Client: An arginine on one of this target's helices meets acidic side chains from the antibody, and I want to understand the site around it.

The target is a KTSC domain-containing protein from an unclassified Mesorhizobium: MPSTSIRKMEYDLDRRTLSVWFVASGKRYEFEGVPPETFAAFRAAFAKGRYFNDHIRNNFRYRLVASDSDPG

The starting binder is an antibody Fv: VH: QVQLVQSGAEVKKPGASVKVSCKASGYTFTVADIHWVRQAPGQGLEWMGTIVIGNGATNYAQKFQGRVSMTRDTSTSTVYMELSSLRYEDTAVYYCARDLGTDPSRRVYTMSKGLDYWGQGTLVTVSS VL: QSVLTQPASVSGSPGQSITISCTGTSSDVELLDYVSWYQQHPGKAPKLMIYEVSKRPSGVSSRFSGSKSGNTASLTISGLQAEDEADYYCFSYGIDIDDVFGGGTKLTVL

Computed backbone of the complex, before any changes:
């Protein structure tokens, strides 16, 4: 897995929702039920793409937010 | 108001170690990351690493792996950066800087909000 | 060399607008979503001017603005003043690389 596939990440504490934007597709995925400590570990990780694949990708329910851009 | 106050200037010999402190005040210490950034005389800014204050996790620049250690003491709101096996090229001003990647009032967290408050800098001179 | 490239120097006259660029390689496009910009006067600690590409912290003049297009982030200073003469650095967190500063740009006000 290319480790540079992630463009952007945001975490909503109240909804416990992690948003990830991918470079290649331009798509945003929302991952549900992500604990705050998981986002903190993700943020601290050197190899963020590897962390995502090892700890996020297959551990949380997710949905595609198709063609969404940076909300800000 | 947010303040980062660093320990005073140091003169060290090659091969020694230096430990610089950075005491934070004016905010809840555990909600932000602290970065260490150095600047050699006449040179640009060089990122050394980050410590997540809430859990102590660290991420060091590859150049400093094996020589740098960052720790925190939440009871004194203080971060430490220790650089070992000092060389002449380690002569620099060392800064600590806060990165409030979280905003408690907004409750949306990002990877970085920038280095919004900086310590005054600590000059470390490596000289025989 | 830094993965974020800045021109070594730029210059402008009082009242003009100038732009300082910060360009990543194709693999560093992700870094530019979190670009921040710092102003540093001689002998002083850097000061945050822009974060998250285009946001200004409280107390920073609206003369400073930031933008991004493709793999280039830009800091624009309008209404240039003598006190804007300083070094300027871009910075971003890394994905699978170190967090990184650009090499810096010296702004001279003529």
């Amino acid at each position: 897995m290319p480790s540079t596939s992630i463009r952007k990440m945001e975490y909503d504490l109240d909804r416990r929702t992690l948003s990830v934007w991918f470079v290649a597709s331009g798509k945003r995925y929302e991952f549900e039920g992500v604990p705050p400590e998981t986002f903190a570990a993700f943020r601290a990780a050197f190899a963020k793409g590897r962390y995502f694949n090892d700890h996020i990708r297959n551990n949380f329910r997710y949905r595609l937010v198709a063609s969404d851009s940076d909300p800000g | 108001q947010v303040q980062l106050v660093q320990s005073g200037a140091e003169v060290k010999k090659p091969g020694a170690s230096v430990k610089v402190s950075c005491k934070a005040s004016g905010y809840t210490f555990t909600v932000a990351d602290i970065h260490w950034v150095r600047q050699a005389p006449g040179q640009g800014l060089e990122w050394m690493g980050t410590i997540v204050i809430g859990n102590g996790a660290t991420n060091y620049a590859q150049k400093f792996q094996g020589r740098v250690s960052m720790t925190r003491d939440t009871s004194t709101s203080t971060v430490y950066m220790e650089l070992s096996s000092l060389r002449y090229e380690d002569t620099a001003v060392y800064y600590c800087a806060r990165d409030l990647g979280t905003d408690p009032s907004r409750r949306v967290y990002t990877m970085s909000k920038g280095l919004d408050y900086w310590g005054q800098g600590t000059l470390v001179t490596v000289s025989s | 060399q830094s993965v974020l490239t800045q021109p070594a120097s730029v210059s402008g006259s009082p009242g003009q607008s100038i732009t300082i660029s910060c360009t990543g390689t194709s693999s560093d496009v992700e870094l530019l979503d979190y670009v921040s910009w710092y102003q540093q006067h001689p002998g002083k600690a850097p000061k945050l001017m822009i974060y998250e590409v285009s946001k200004r912290p409280s107390g920073v003049s609206s003369r400073f603005s930031g933008s991004k297009s493709g793999n280039t982030a830009s800091l624009t200073i309008s209404g240039l003043q003598a006190e804007d003469e300083a070094d300027y650095y871009c910075f971003s967190y890394g994905i699978d690389i170190d967090d990184v500063f650009g090499g810096g740009t010296k702004l001279t006000v003529l």

Consultant: That is R43, which forms salt bridges with H:D33 and H:D99. H: and L: mark the binder's heavy and light chains, target residues have no prefix, and numbering is sequential along each chain. CDR-H3 pairs with the backbone of Y11 and L13, while the light chain meets R7, K8 and K48. Every structure and outcome here comes from computation rather than measurement.

Client: Do H:G101D, H:M111F and H:K113Y weaken the interaction?

Consultant: Yes, the predicted interaction is much weaker. In the starting design, our incumbent, H:M111 rests against M9 and K48, H:G101 grazes R43, and H:K113 has no lasting contact. The candidate has no reliable pose, so the contacts cannot say which mutation is responsible.

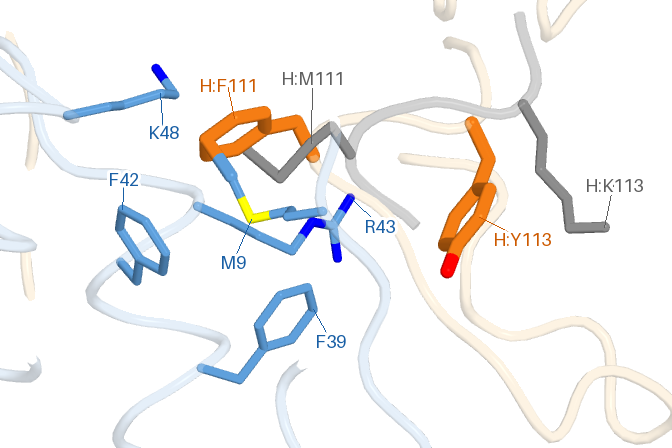
H:M111F and H:K113Y near M9, F42, R43 and K48, with old side chains gray, new ones orange and target residues blue. Each close-up shows one of several predicted models, with close polar atoms joined by dashes; the text goes by what most predictions agree on, which may be fewer bonds.

Client: Could L:Y34V, L:G94A and L:D96Q weaken it?

Consultant: Yes, they are predicted to weaken it greatly. L:Y34 lies against K8 and hydrogen-bonds to the M9 backbone, which a short valine probably cannot reproduce. L:D96 only brushes F46 through G49, and L:G94 has no steady partner. No dependable pose emerges to test that explanation.

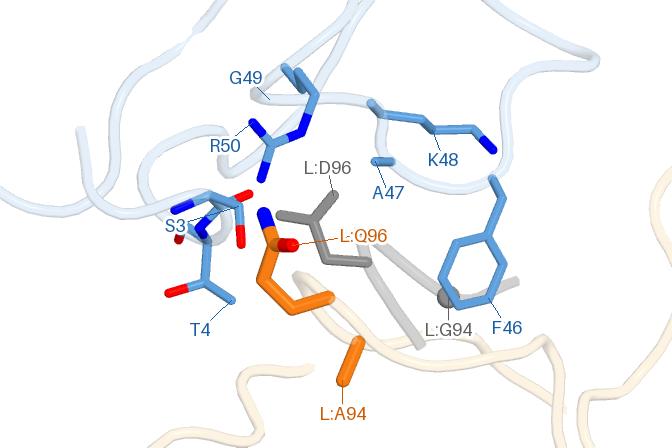
L:D96Q and L:G94A laid onto the incumbent's pose, near F46, A47, K48 and G49.

Client: If a candidate with H:R107G, L:Y93N and L:D98N were made, would it lose grip?

Consultant: Yes, its modelled grip loosens. H:R107 pairs with the L13 backbone and forms a salt bridge with D14, L:Y93 leans on K48, and L:D98 skims F46. Glycine gives up the charge and asparagine the aromatic ring. Either could matter, but the new pose is uncertain.

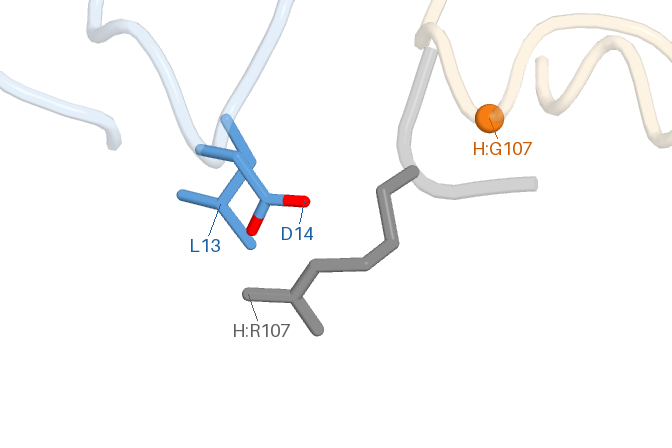
H:R107G beside L13 and D14.

Client: Are H:N55Y, H:N59I and H:R107N predicted to strengthen or weaken binding?

Consultant: Predicted to weaken it sharply. H:N59 sits against F46, while H:N55 makes no regular contact. Neutral asparagine cannot keep the salt bridge from H:R107 to D14, a plausible cost, though this candidate cannot be placed with confidence.

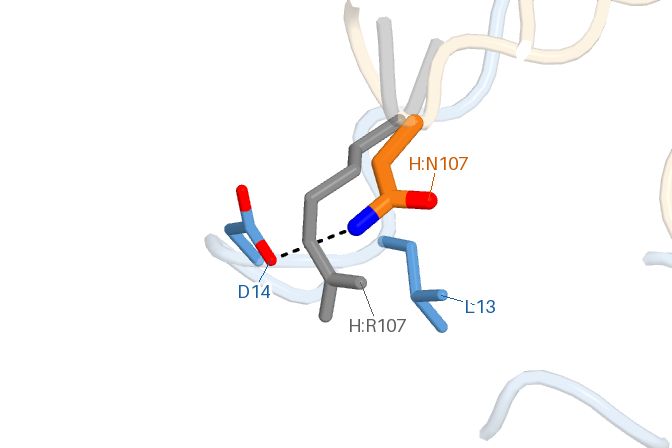
H:R107N beside L13 and D14.

Client: In short, what is the expected effect of H:D99E, H:T110K and L:G94N?

Consultant: They are expected to diminish binding greatly, and no clear pose remains. Glutamate keeps the charge of H:D99, but its extra length may misalign the bridge to R43. H:T110 lightly touches M9, E10, F39 and R43, so lysine might crowd that area or repel the arginine. L:G94 has no stable contact to lose.

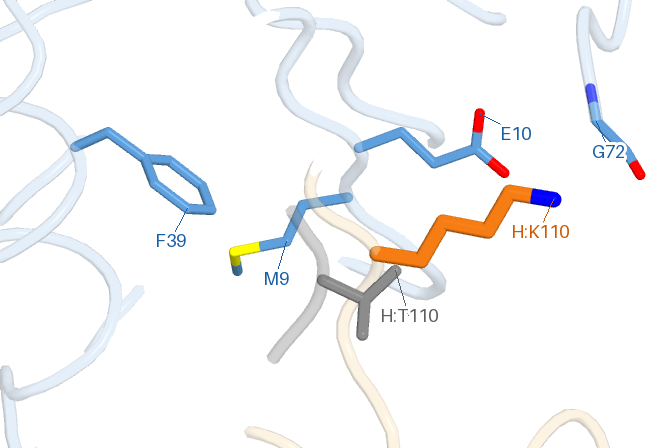
H:T110K among M9, E10, F39 and G72.

Client: Do H:R107Y, H:S112P and L:G94L weaken the interaction?

Consultant: Yes, severely, in the prediction. Tyrosine removes the positive charge facing D14. Proline at H:S112, which grazes R43, could distort CDR-H3, and leucine at L:G94 could strain CDR-L3. Without a trustworthy pose, these remain inferences.

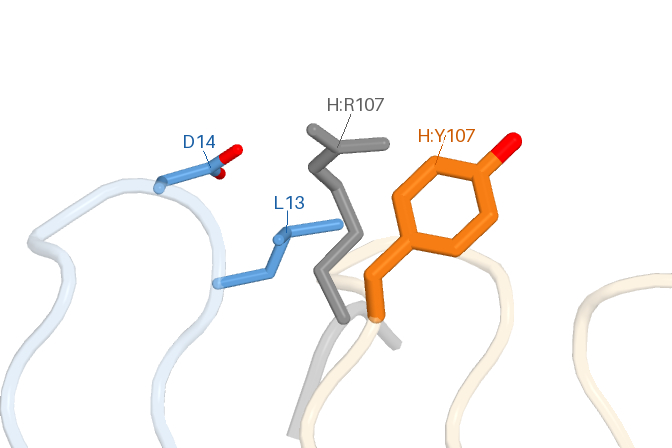
H:R107Y beside L13 and D14.

Client: Could H:S112Y, L:Y34E and L:D98L weaken it?

Consultant: Yes, weaker binding is predicted. H:S112 and L:D98 make only glancing contact, with R43 and F46 respectively. Glutamate might seem a good partner for K8, but it removes the L:Y34 ring lying against that lysine and may lose the bond to M9. The new contacts are unresolved.

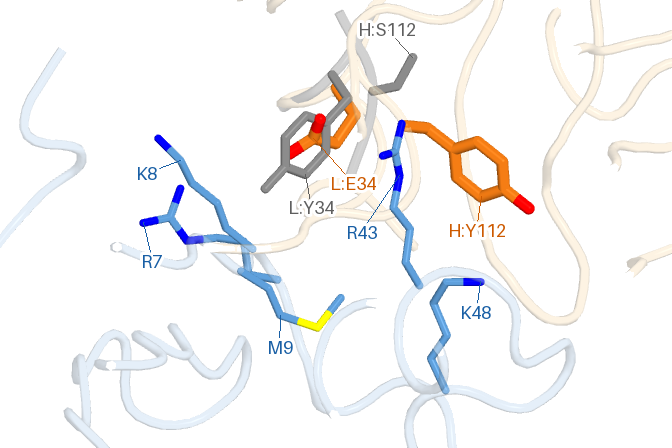
L:Y34E and H:S112Y laid onto the incumbent's pose, near K8, M9 and R43.

Client: Would a candidate carrying H:D33E, H:Y109D and H:M111F lose grip?

Consultant: Yes, its predicted grip is far looser, with no settled pose. H:Y109 pairs with the Y11 backbone and nestles against Y11 and F39, an aromatic patch that probably suits aspartate poorly. H:D33E also lengthens a partner of R43, and H:M111F changes the packing at M9 and K48, so the blame cannot be assigned.

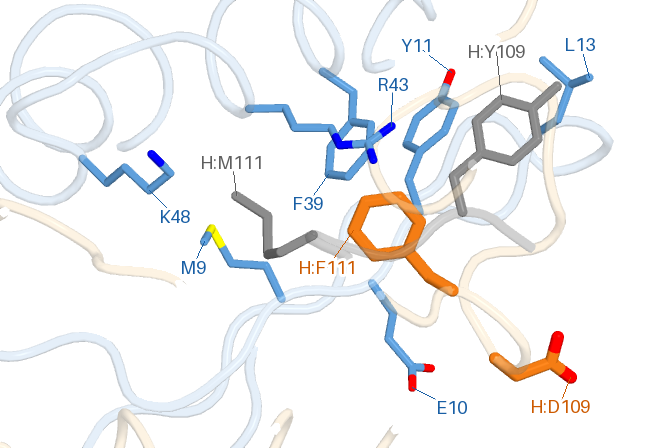
H:M111F and H:Y109D laid onto the incumbent's pose, near M9, Y11, F39 and K48.

Client: Are H:F29S, H:M111F and L:I97R predicted to strengthen or weaken binding?

Consultant: Predicted to strengthen it, and all three pass into the new incumbent. Where methionine meets M9 and K48, H:F111 also reaches I6, K8, F42 and R43, suggesting that the ring fills the space between strand and helix more fully. Elsewhere, H:V31 gains packing against A40, and H:V108 against E10. H:S29, like its predecessor, has no steady contact, and L:R97 still only brushes F46.

The phenylalanine is a tempting explanation, but it is not isolated. It also appears in two much poorer candidates, where the accompanying mutations may outweigh it.

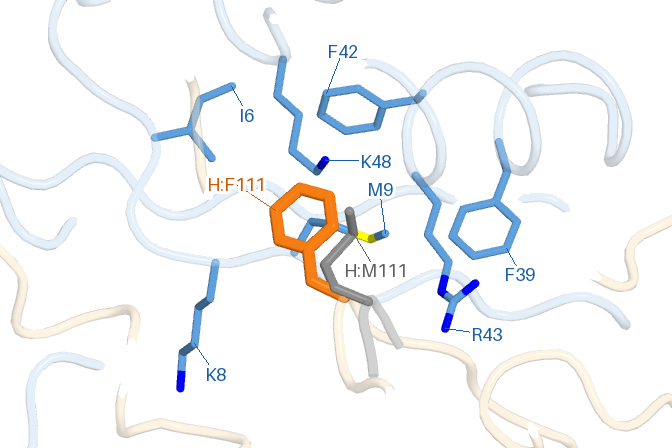
H:M111F among I6, K8, M9, F42, R43 and K48.

Client: Briefly, what should I expect from H:V31Y, H:K113Y and L:I95D?

Consultant: Greatly diminished binding is expected. In the new incumbent, H:V31 touches A40, H:K113 lies along R43, and L:I95 rests on K48. Tyrosines add bulk and aspartate removes nonpolar surface, but the candidate's placement is too uncertain to show which matters.

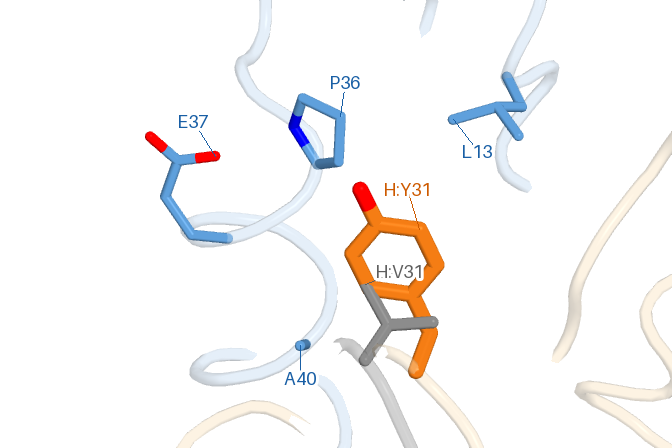
H:V31Y near P36, E37 and A40.

Client: Do H:N59Y, H:R107K and L:R97L weaken the interaction?

Consultant: Yes, the modelled interaction is far weaker. H:N59 now hydrogen-bonds to the A44 backbone as well as meeting F46, and tyrosine may be too large for that arrangement. Lysine keeps the charge of H:R107 and could in principle keep its backbone bond to L13, while L:R97 merely skims F46. No reliable pose settles the cause.

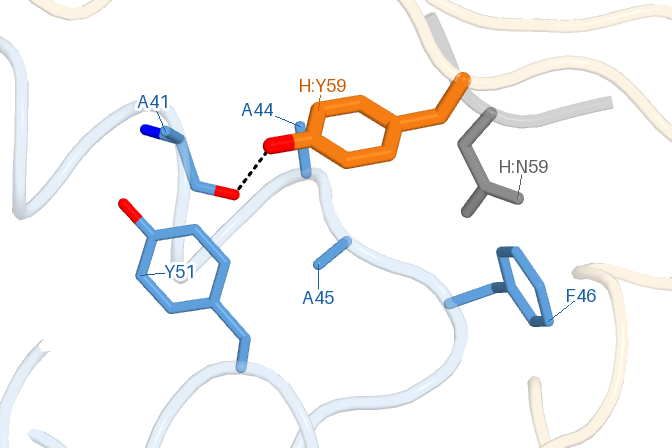
H:N59Y near A44, A45, F46 and Y51.

Client: Could H:V108Q, H:Y109V and H:T110Q weaken it?

Consultant: Yes, a large loss is predicted. These rewrite the stretch running along the target's strand: H:V108 meets E10, H:Y109 covers Y11, L13 and F39, and the H:T110 backbone bonds to R43. The new pose is unclear, but valine probably covers much less than tyrosine, and even backbone bonds depend on side chains holding a loop in shape.

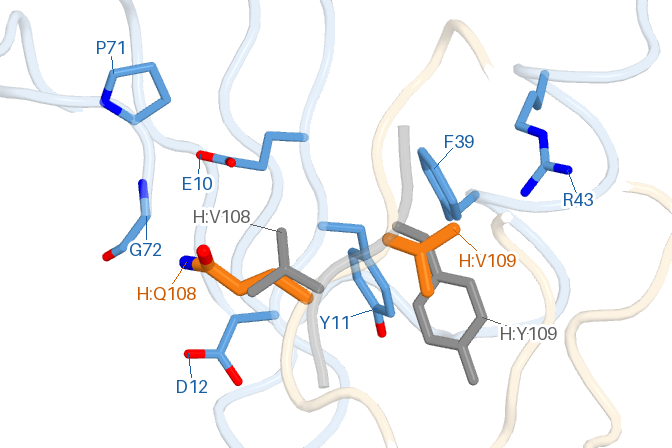
H:Y109V and H:V108Q near E10, Y11, D12 and F39.

Client: With H:V52T, H:K113Y and L:D33Y, would the binder lose grip?

Consultant: No, its predicted grip tightens, and this candidate becomes the incumbent. L:D33Y trades a salt bridge with R7 for packing against R7 and V23; a ring may suit the arginine's flat face and the neighboring valine. H:T52 only grazes A44. H:Y113 gives up the lysine's contact with R43, and L:D96 loses a backbone bond to F46. The new packing may outweigh those losses, but no single mutation can take the credit.

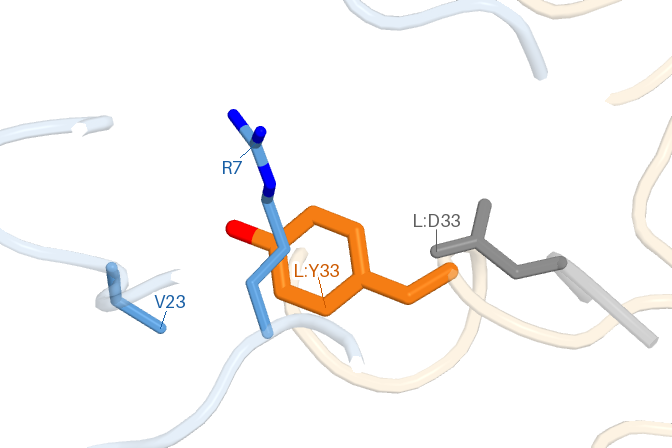
L:D33Y beside R7 and V23.

Client: Are L:Y34F, L:I95D and L:D96N predicted to strengthen or weaken binding?

Consultant: Predicted to weaken it greatly, leaving no convincing pose. Phenylalanine lacks the hydroxyl that presumably links L:Y34 to the M9 backbone. L:I95 now sits against I6 and K48, packing that aspartate would struggle to replace. Asparagine may also alter the hydrogen bond from L:D96 to the K48 backbone.

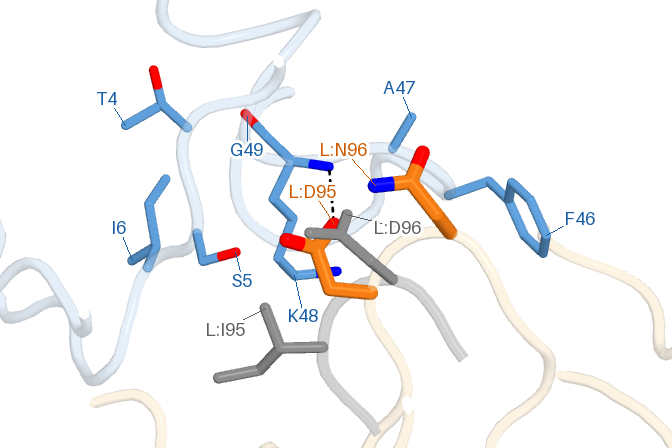
L:I95D and L:D96N near I6, F46, A47 and K48.

Client: For my report, what is the expected effect of H:D33N, L:Y93T and L:I95D?

Consultant: They are expected to diminish binding sharply. H:N33 loses the salt bridge and just brushes R43. L:T93 loses the tyrosine's packing and hydrogen bond with K48, and L:D95 exchanges packing on I6 and K48 for a bond to the K48 backbone. H:F111 also slips from I6 and F42, and H:T110 from the M9 backbone. New contacts from H:V31 to P36, H:T52 to A40 and the H:D99 backbone to R43 apparently fail to compensate.

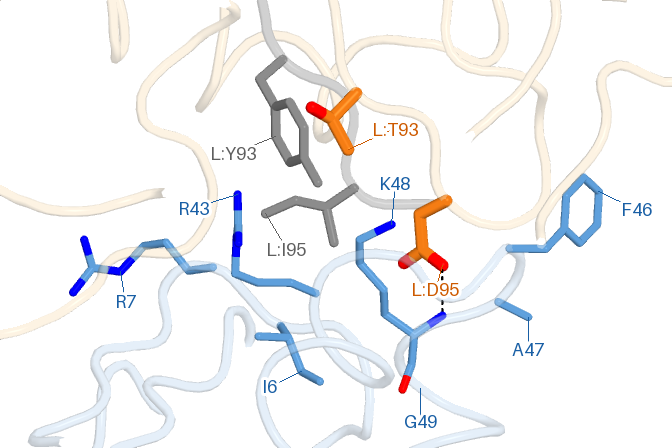
L:I95D and L:Y93T near I6, R43 and K48.

Client: Do H:V31Y, L:I95D and L:D96N weaken the interaction?

Consultant: Yes, the computed interaction is much weaker. H:V31 now rests on F39, with its backbone bonded to R43, while L:I95 and L:D96 hold the region around I6 and K48. Both sides of the interface change together, and there is no dependable pose to separate the effects.

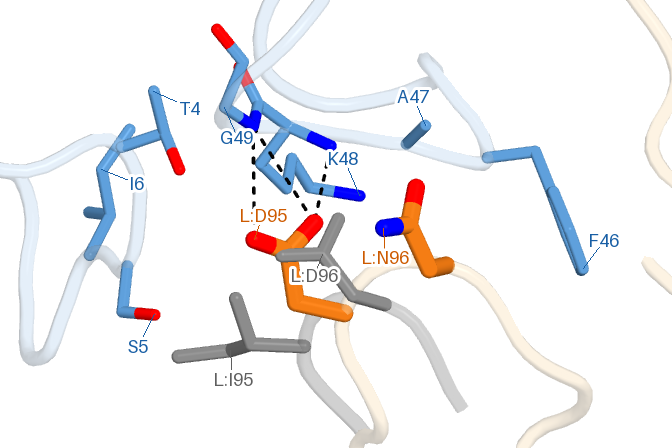
L:I95D and L:D96N beside I6, F46, K48 and G49.

Client: Could H:V31Y, H:R106K and L:D96N weaken it?

Consultant: Yes, it is predicted to weaken greatly, even with L:I95 intact. H:R106 has no lasting target contact, so suspicion falls more on the added bulk near F39 or the altered partner of the K48 backbone. The pose is too doubtful to confirm either.

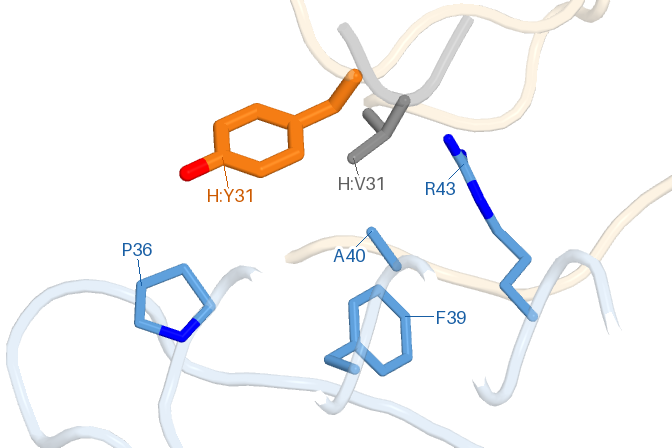
H:V31Y near P36, F39, A40 and R43.

Client: Would a candidate with H:V31Y, H:R106K and L:I95D lose grip?

Consultant: Yes, its modelled grip is far looser. Locally, little looks amiss: H:Y31 lies against F39, A40 and R43 and keeps its backbone bond, H:K106 still has no steady partner, and L:D95 loses I6 but touches K48 and bonds to its backbone. L:D96 even gains contacts with F46 and A47. However, H:F111 loses its packing against I6, F42 and R43, and L:K55 approaches the similarly charged K8. The inference is that gains at the edge come at the expense of the center.

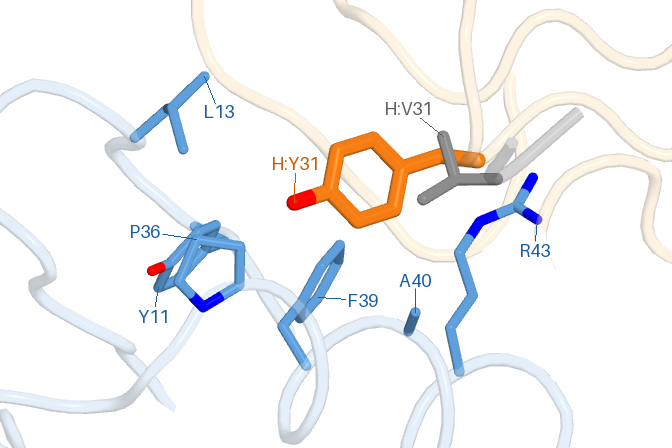
H:V31Y among Y11, L13, P36, F39, A40 and R43.

Client: Which design comes out best overall?

Consultant: The incumbent carrying H:F29S, H:V52T, H:M111F, H:K113Y, L:D33Y and L:I97R. Its predicted binding is far better than the starting design's, with moderate confidence in the modelled interface.

Its sequence is: VH: QVQLVQSGAEVKKPGASVKVSCKASGYTSTVADIHWVRQAPGQGLEWMGTITIGNGATNYAQKFQGRVSMTRDTSTSTVYMELSSLRYEDTAVYYCARDLGTDPSRRVYTFSYGLDYWGQGTLVTVSS VL: QSVLTQPASVSGSPGQSITISCTGTSSDVELLYYVSWYQQHPGKAPKLMIYEVSKRPSGVSSRFSGSKSGNTASLTISGLQAEDEADYYCFSYGIDRDDVFGGGTKLTVL

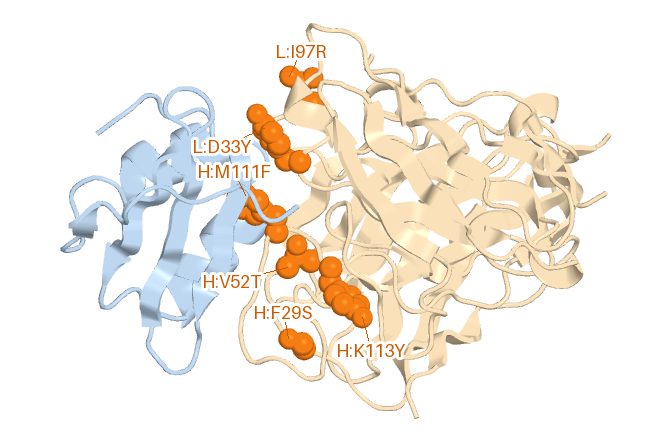
The whole final complex, with the target pale blue, the binder pale orange and side chains that differ from the start as orange spheres.

Client: What does this target want from a binder?

Consultant: The predictions favor a CDR-H3 that hydrogen-bonds along the backbone of M9, Y11 and L13, with H:R107 facing D14, aromatic H:Y109 against F39, and H:F111 among I6, M9 and F42. They favor short acidic side chains at H:D33 and H:D99 for R43, with compact H:V31 and H:N59 along the helix. On the light chain, they favor tyrosines against the basic residues, L:Y33 on R7, L:Y34 on K8 and L:Y93 on K48, supported by nonpolar L:I95 at I6 and by L:D96 at the K48 backbone.

They disfavor every candidate that replaces H:R107, H:Y109, L:Y34 or L:Y93, or that carries H:V31Y, L:I95D or L:D96N. Since the mutations come in groups, these are patterns rather than individual verdicts. They suggest avoiding swaps of aromatic or nonpolar packing for an acid merely because a target lysine is nearby.